# Designing a minibinder for carbon monoxide dehydrogenase

A phenylalanine sits in a loop of our target, carbon monoxide dehydrogenase from Planctomycetia, offering its aromatic ring to a binder. The site also includes a leucine-rich, largely helical stretch. We start from a 73-residue helical minibinder and make each swap on the best design so far.

Target sequence: MAFMVRFEGEKDFPQAPAELWAKLSDARFLVQCFPNVESVSEAQADYVRMVLRPGFSFARGTLEATLRIVDAVPPLSARYVIANKGIGSSADVEATIALAAQDGGTRVRWTAEVKALGGLLKMVPSGLIRGAAQKVVNDTWNAVEAKVNASSVKS

Starting binder: SRRERLRREIEEVLEEVLELFRERGDEERAEAIALIIEIFREGMDAGEFTEEELDELEYFLAKLRGIRAKLRQ

Structure prediction before any mutation:
């Protein structure tokens, strides 16, 4: 049985659910949280197309990436469909969030799953994908927290 | 340890495969291997591996050695 790469967790924010939802449900806000964005060719509330340069790659190739927000139930839950392609490879990721009020702030229950890998990435063992993806998930949440806090109405 | 041996051996073969693709002018595959090297290093740095995951790394190593052998023909 192949091992599926899936993450889940909870994240607490001091912002109220409506304020947090306004940011997390806006793909234009989310694109600001991605590292190494070289360009954005489309940016709408529910969809972004962008070009990324991967981390410390010694290759000069780029990835074309899209993020689409689907199945949104404002202000409670959403699903994110993320596709990456380029550098002889591809990756499809799906993520979800569910917001709940928590002591004046918000608790976000979230999931992220690597749905498919293409090209040479298909040969990479799931344990390595899991380890690398764990870092991406952690870095992404850190960036989201920083942007949410920086854009808070209090500041 | 088994983990440290696999890290060393897999990284070595990956670097050799990268060089072989570059020598052949296959830039797309060379760039993909470079990305895989980054994923490998992050994955190996990220934490512990179960015995099943270490077995998967053994299989990965075998596949990489097969690719290397094919490229050396």
């Amino acid at each position: 049985m192949a091992f599926m790469v899936r993450f889940e967790g909870e994240k607490d924010f001091p912002q109220a659910p409506a304020e947090l939802w306004a940011k997390l449900s806006d793909a234009r806000f989310l694109v600001q949280c991605f590292p190494n964005v070289e360009s954005v060719s489309e940016a709408q509330a529910d969809y972004v197309r962008m070009v990324l340069r991967p981390g410390f790659s010694f290759a000069r190739g780029t990835l074309e990436a899209t993020l689409r927000i689907v199945d949104a139930v404002p202000p409670l839950s959403a699903r994110y469909v993320i596709a990456n392609k380029g550098i002889g490879s591809s990756a499809d990721v799906e993520a979800t969030i569910a917001l709940a009020a928590q002591d004046g702030g918000t608790r976000v229950r979230w999931t992220a799953e690597v749905k498919a890998l293409g090209g040479l990435l298909k040969m990479v063992p799931s344990g390595l994908i899991r380890g690398a993806a764990q870092k991406v998930v952690n870095d992404t949440w850190n960036a989201v927290e920083a942007k949410v806090n920086a854009s808070s109405v209090k500041s | 340890s088994r983990r440290e041996r696999l890290r060393r051996e897999i990284e070595e073969v990956l670097e050799e495969v990268l060089e072989l693709f570059r020598e052949r002018g296959d830039e797309e595959r060379a760039e993909a291997i470079a990305l895989i090297i980054e994923i490998f290093r992050e994955g190996m740095d990220a934490g512990e591996f179960t015995e099943e995951e270490l077995d998967e790394l053994e299989y990965f190593l075998a596949k990489l050695r097969g690719i290397r052998a094919k490229l050396r023909q």

All structures and binding changes here are computed, and none is confirmed by measurement.

## Step 1: E31D/I67A

The binder's Glu31, in helix 2, rests on the target's Ala59, while Ile67, in helix 3, meets the target's Met123. Predicted binding with E31D/I67A holds about level.

Asp31 lies against the target's Arg60, and Ala67 has no lasting contact. The Met123 contact may be dispensable, or offset by small gains elsewhere. We keep the starting design.

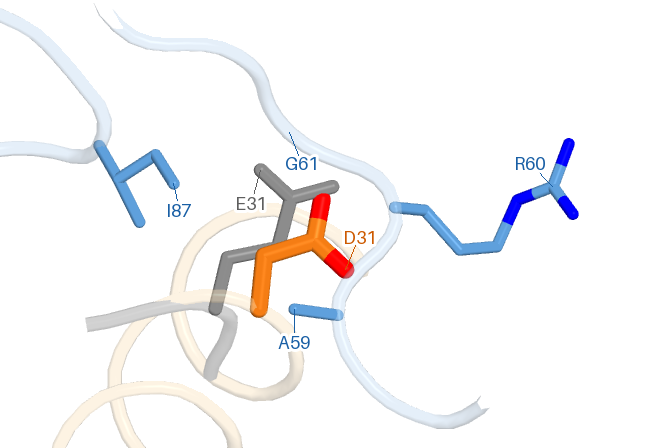
E31D near the target's Ala59, Arg60, Gly61 and Ile87, with the old side chain gray, the new one orange and target residues blue. Here and below, any dashes link polar atoms that lie close in one sampled model; the text counts only contacts that most of the models share.

## Step 2: E31R/E53D

Glu31 again starts on the target's Ala59, and Glu53, in helix 3, only grazes the target's Phe3, Gly127 and Arg130. Modelling E31R/E53D suggests essentially unchanged binding.

Arg31 settles against the target's Arg60 despite their like charges, and Asp53 just brushes Gly127. Charge at position 31 seems to matter little. Neither swap is kept.

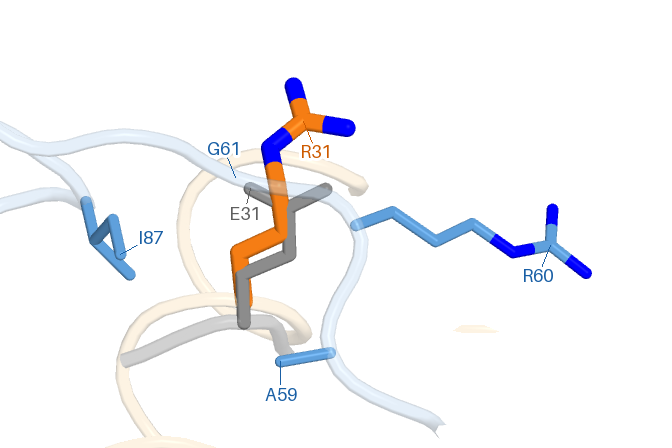
E31R beside the target's Ala59, Arg60, Gly61 and Ile87.

## Step 3: E31P/A34T

Glu31 and Ala34, a turn apart on helix 2, both touch the target's Ala59. The prediction for E31P/A34T is that binding stays roughly flat.

Pro31 skims the target's Arg60 and Ile87, while Thr34 meets Phe58. Proline usually disrupts helices, but may be tolerated this near the start of one. The starting design stays.

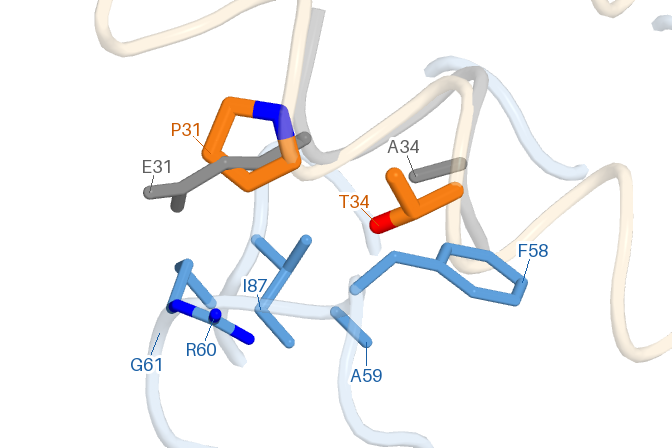
E31P/A34T with the target's Phe58, Ala59, Arg60, Gly61 and Ile87.

## Step 4: A46F/E53D

Ala46, at the end of helix 2, sits on the target's Gly131, and Glu53 makes only its glancing contacts. For A46F/E53D, predicted affinity is higher than for the best design so far.

Phe46 lies against the target's Lys135, whose long hydrocarbon stem suits an aromatic ring. Asp53 forms a salt bridge with the target's Arg130, which it did not do in step 2. The ring and the bridge may work together, but neither is tested alone. Both swaps are carried forward.

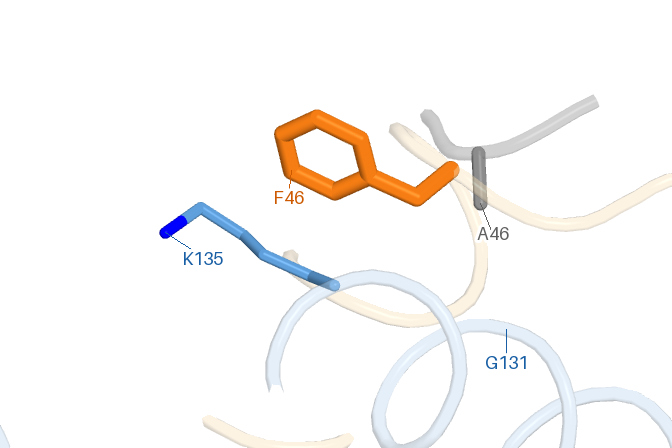
A46F near the target's Gly131 and Lys135.

## Step 5: A32I/I36V

In helix 2, Ala32 touches the target's Leu120, and Ile36 touches Met123 and Val124. In the A32I/I36V variant, the binder's modelled hold on the target is much the same.

The larger Ile32 reaches the target's Ile87 and Gly88 as well as Leu120, and the smaller Val36 shifts to Leu120. Hydrophobic contact appears to be redistributed with little net gain, and we keep neither swap.

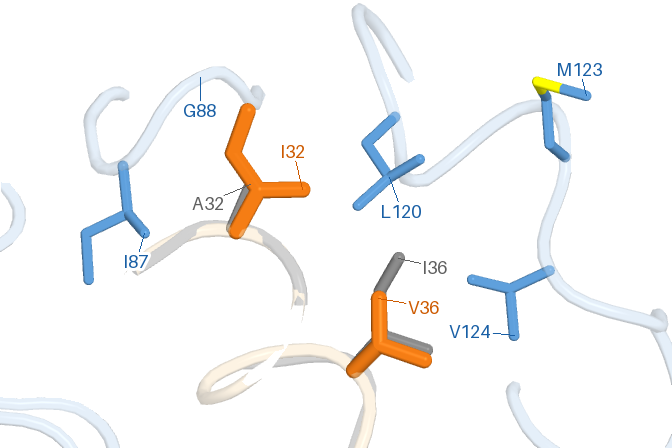
A32I/I36V among the target's Ile87, Gly88, Leu120, Met123 and Val124.

## Step 6: E38D/I39M

Midway along helix 2, Glu38 brushes the target's Gly55 and Ala59, and Ile39 presses on Leu121. Predicted binding with E38D/I39M worsens sharply.

Asp38 hydrogen-bonds to the target's Ser57 and to the backbone of Phe58 and Ala59, while Met39 still meets Leu121. These contacts do not explain the drop. Burying aspartate's charge could be costly, or flexible methionine could fit less well than branched isoleucine. The pair is set aside.

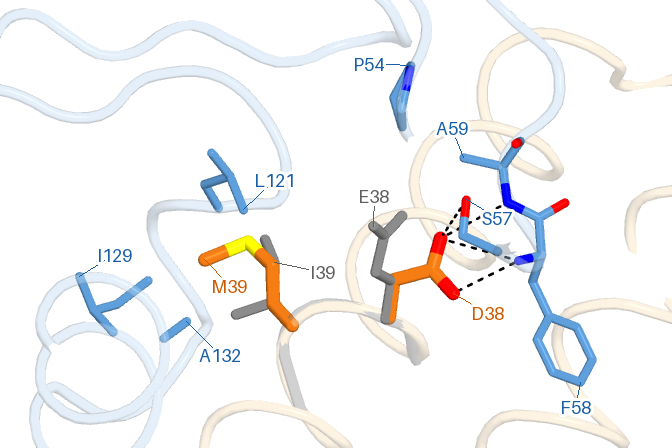
E38D/I39M with the target's Ser57, Phe58, Ala59, Leu121, Ile129 and Ala132.

## Step 7: E38R/K63E

Glu38 has only light contact with the target's Gly55 and Ala59, as does Lys63, in helix 3, with Met123. Modelling E38R/K63E suggests little change in binding.

Arg38 hydrogen-bonds to the backbone of the target's Pro54, and Glu63 remains at the fringe of Met123. Two charge reversals pass almost unnoticed, perhaps because both side chains can stay in water. The step 4 design stands.

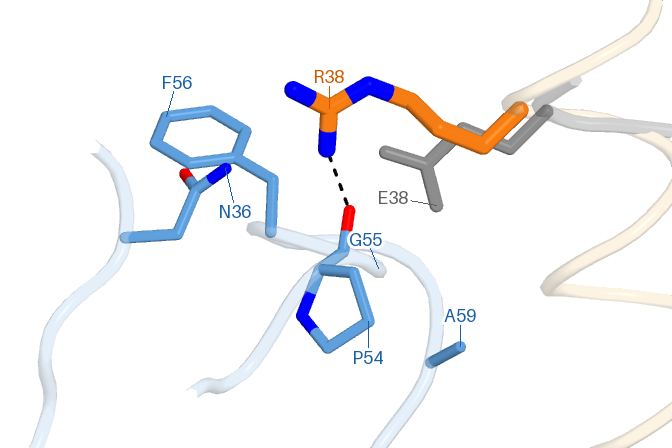
E38R near the target's Pro54, Gly55, Phe56 and Ala59.

## Step 8: G43M/L57Y

Gly43, in helix 2, faces the target's Leu128, Gly131 and Ala132 with little contact. Leu57, in helix 3, rests on the target's Pro125 and Leu128. The prediction for G43M/L57Y is that binding falls steeply.

Met43 now presses on Leu128 and Gly131, and Tyr57 keeps leucine's partners. Both swaps add bulk around the target's Leu128 and may wedge the helices apart, which would fit the binder's Leu18 losing the target's Phe58. Neither is kept.

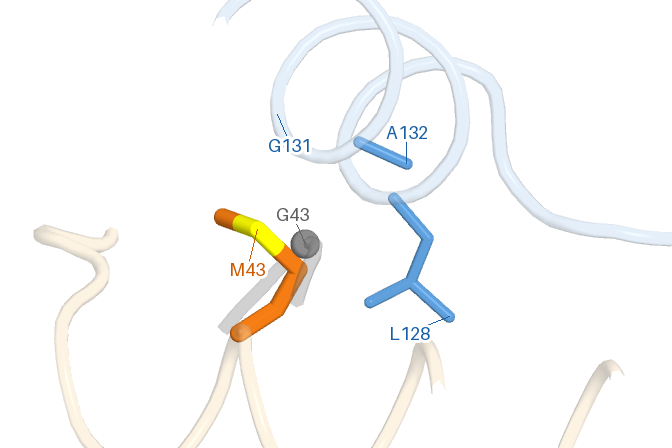
G43M facing the target's Leu128, Gly131 and Ala132.

## Step 9: F46L/D53E

Phe46 lies along the target's Lys135, and Asp53 pairs with Arg130. For F46L/D53E, predicted affinity is lower than for the best design so far.

Leu46 touches the target's Gly131 and Lys135, and Glu53 retains the salt bridge. Since the bridge survives, the lost ring is a plausible cause, although the longer acid may also contribute. Phe46 and Asp53 stay.

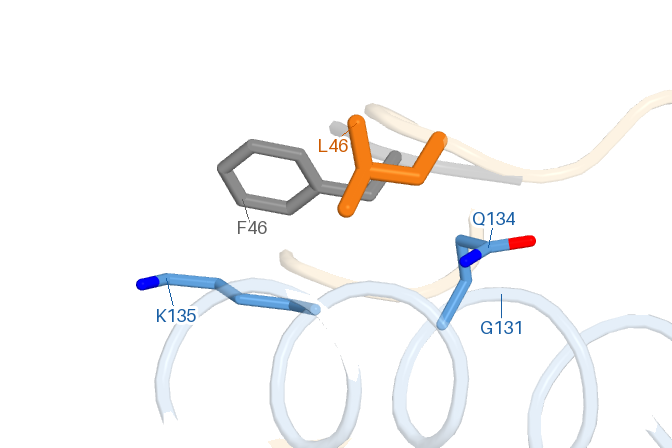
F46L beside the target's Gly131, Gln134 and Lys135.

## Step 10: E31K/E42I

Glu31 now touches the target's Ala59 and Arg60 and hydrogen-bonds to the backbone of Arg60 and Gly61. Glu42, in helix 2, rests on the target's Ala132 and Lys135. In the E31K/E42I variant, the modelled hold is about unchanged.

Lys31 keeps only the Arg60 contact, and Ile42 keeps both partners. Position 31 again looks permissive, and position 42 may supply packing more than charge. We keep neither swap.

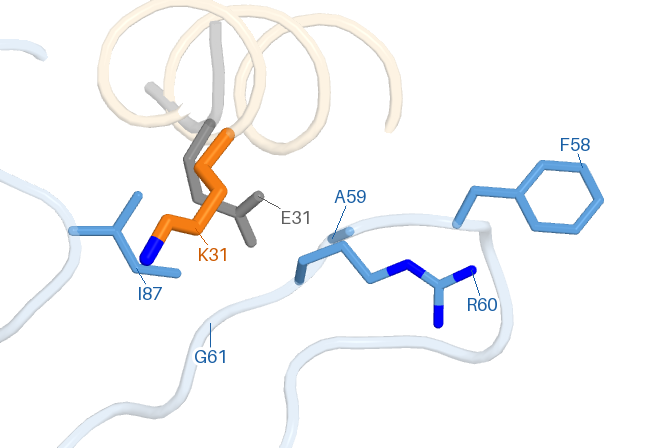
E31K near the target's Phe58, Ala59, Arg60, Gly61 and Ile87.

## Step 11: E42H/G47K

Glu42 starts on the target's Ala132 and Lys135, while Gly47, in the loop after helix 2, grazes Gly131. Predicted binding with E42H/G47K worsens.

His42 adds a contact with the target's Phe56, Lys47 finds no steady partner, and the binder's Leu57 loses the target's Pro125. Glycine allows turns that other residues resist, so replacing it may disturb the loop, though histidine cannot be cleared. Both swaps are dropped.

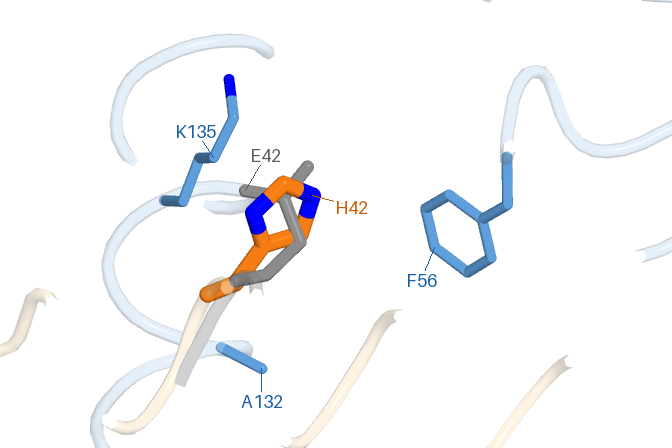
E42H with the target's Phe56, Ala132 and Lys135.

## Step 12: I39Q/F46A

Ile39 bears on the target's Leu121, and Phe46 on Lys135. Modelling I39Q/F46A suggests much poorer binding.

The binder cannot be placed reliably, so its new contacts are unknown. Putting a polar amide against a greasy patch while removing the ring could weaken two anchors at once. The step 4 design remains.

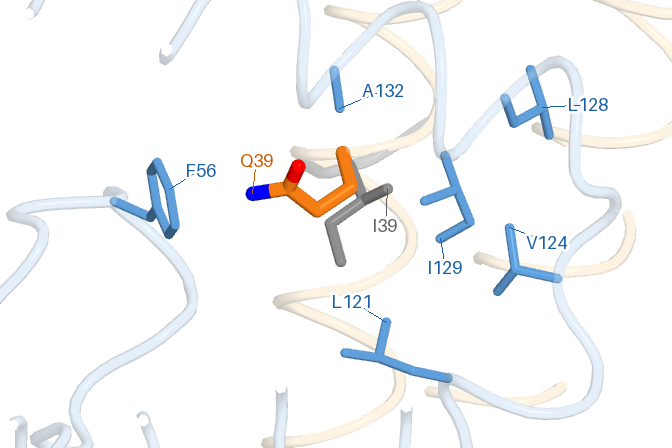
I39Q with the target's Phe56, Leu121, Val124, Leu128, Ile129 and Ala132.

## Step 13: L18R/F49I

Leu18, in helix 1, touches the target's Phe58. Phe49, in the loop before helix 3, covers the target's Gly127 and Leu128. The prediction for L18R/F49I is that binding goes down.

Arg18 still meets Phe58, but Ile49 only brushes Gly127 and no longer reaches Leu128. Reduced cover of that leucine is a likely cost, and a charge beside Phe58 may be another. Neither swap is kept.

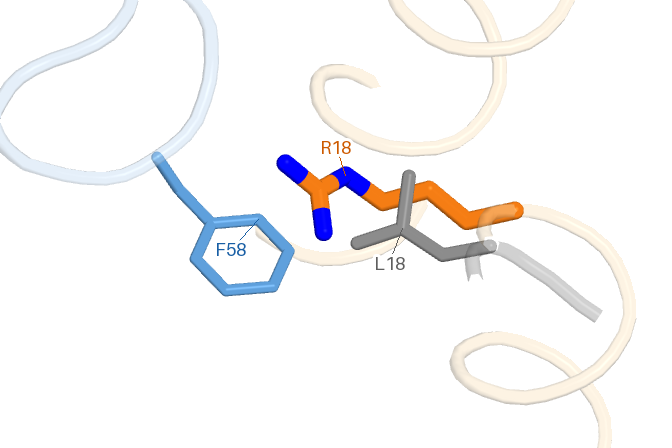
L18R beside the target's Phe58.

## Step 14: F40N/K63Q

Phe40, in helix 2, rests on the target's Leu128, and Lys63 skims Met123. For F40N/K63Q, predicted affinity is higher than for the best design so far.

Asn40 and Gln63 keep those same contacts, which leaves the gain unexplained locally. Elsewhere, the binder's Glu15, Arg22 and Glu28 gain packing against the target's Phe58, Arg60 and Ile87, respectively. A smaller residue at 40 may let the binder settle differently, but the two swaps are not separated. Both are carried forward.

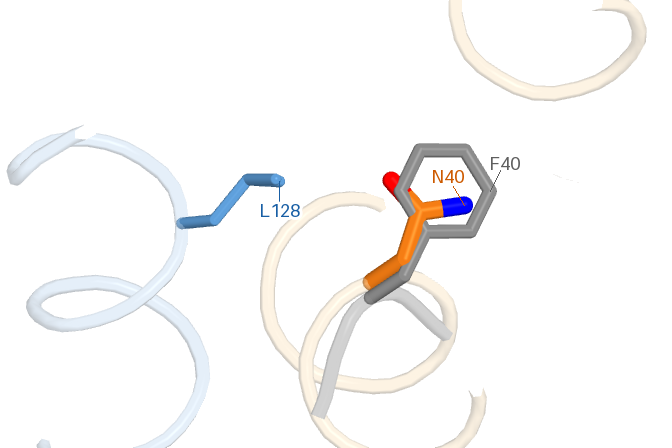
F40N next to the target's Leu128.

## Step 15: I39M/G43I

Ile39 now sits against the target's Leu128 and Ile129, while Gly43 lightly touches Leu128, Gly131 and Ala132. In the I39M/G43I variant, the modelled hold is far weaker.

Met39 adds the target's Ala132, and Ile43 presses on Gly131 and Ala132. Meanwhile the binder's Ile36, Asn40 and Glu42 lose contacts with Leu121, Leu128 and Ala132, respectively. As in step 8, a side chain at 43 may crowd the target's helix, although Met39 also featured in an earlier steep drop. We keep neither.

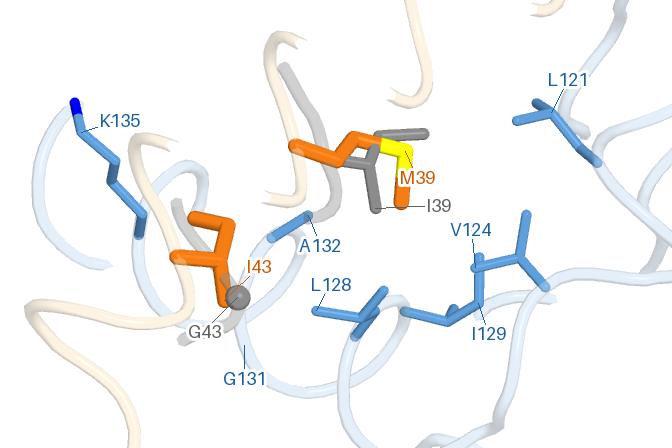
I39M/G43I against the target's Leu128, Ile129, Gly131 and Ala132.

## Step 16: R22K/F49A

Arg22, in helix 1, hydrogen-bonds to the backbone of the target's Phe58 and lies against Arg60 despite their shared charge. Phe49 covers the target's Gly127 and Leu128. Predicted binding with R22K/F49A worsens greatly.

Neither Lys22 nor Ala49 holds a steady contact, and the binder's Glu31 and Leu57 lose contacts too. The pair probably loosens both sides of the interface, so it is set aside.

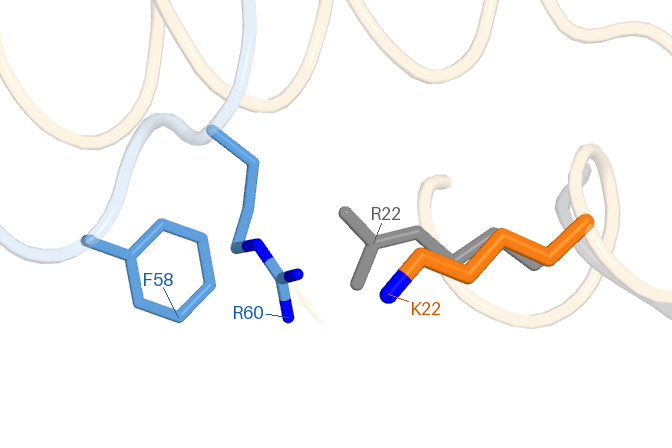
R22K near the target's Phe58 and Arg60.

## The resulting design

The best design overall comes from step 14 and carries F40N/A46F/E53D/K63Q. Its modelled interface is confident, and it is predicted to bind far better than the starting design.

Final binder: SRRERLRREIEEVLEEVLELFRERGDEERAEAIALIIEINREGMDFGEFTEEDLDELEYFLAQLRGIRAKLRQ

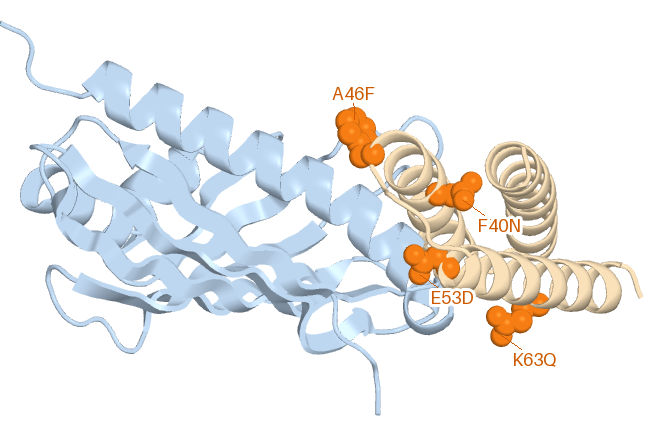
The final complex, with the target pale blue, the binder pale orange and side chains that differ from the start as orange spheres.

## What this target wants

Because swaps came in pairs, preferences at single positions remain inferences. The predictions favor a binder whose helix 2 spans the target's Phe58 loop and the region around Leu128.

On the helical side, they favor branched hydrophobic residues at binder positions 36 and 39, glycine at 43, and Phe49, Leu57 and Phe60 around the target's Leu128. An aromatic ring at 46, against the target's Lys135, is favored together with Asp53, which can reach Arg130. Asn40 and Gln63 are likewise favored as a pair. On the loop side, they favor keeping Leu18 against the target's Phe58 and Arg22 bonded to its backbone. Position 31 accepts varied chemistry.

The predictions argue against bulk at 43, methionine or glutamine at 39, and smaller side chains at 46 or 49. Asp38, Tyr57 and the His42/Lys47 pair also warrant caution. Extra contacts alone are a poor guide, since several variants gain them while predicted binding falls.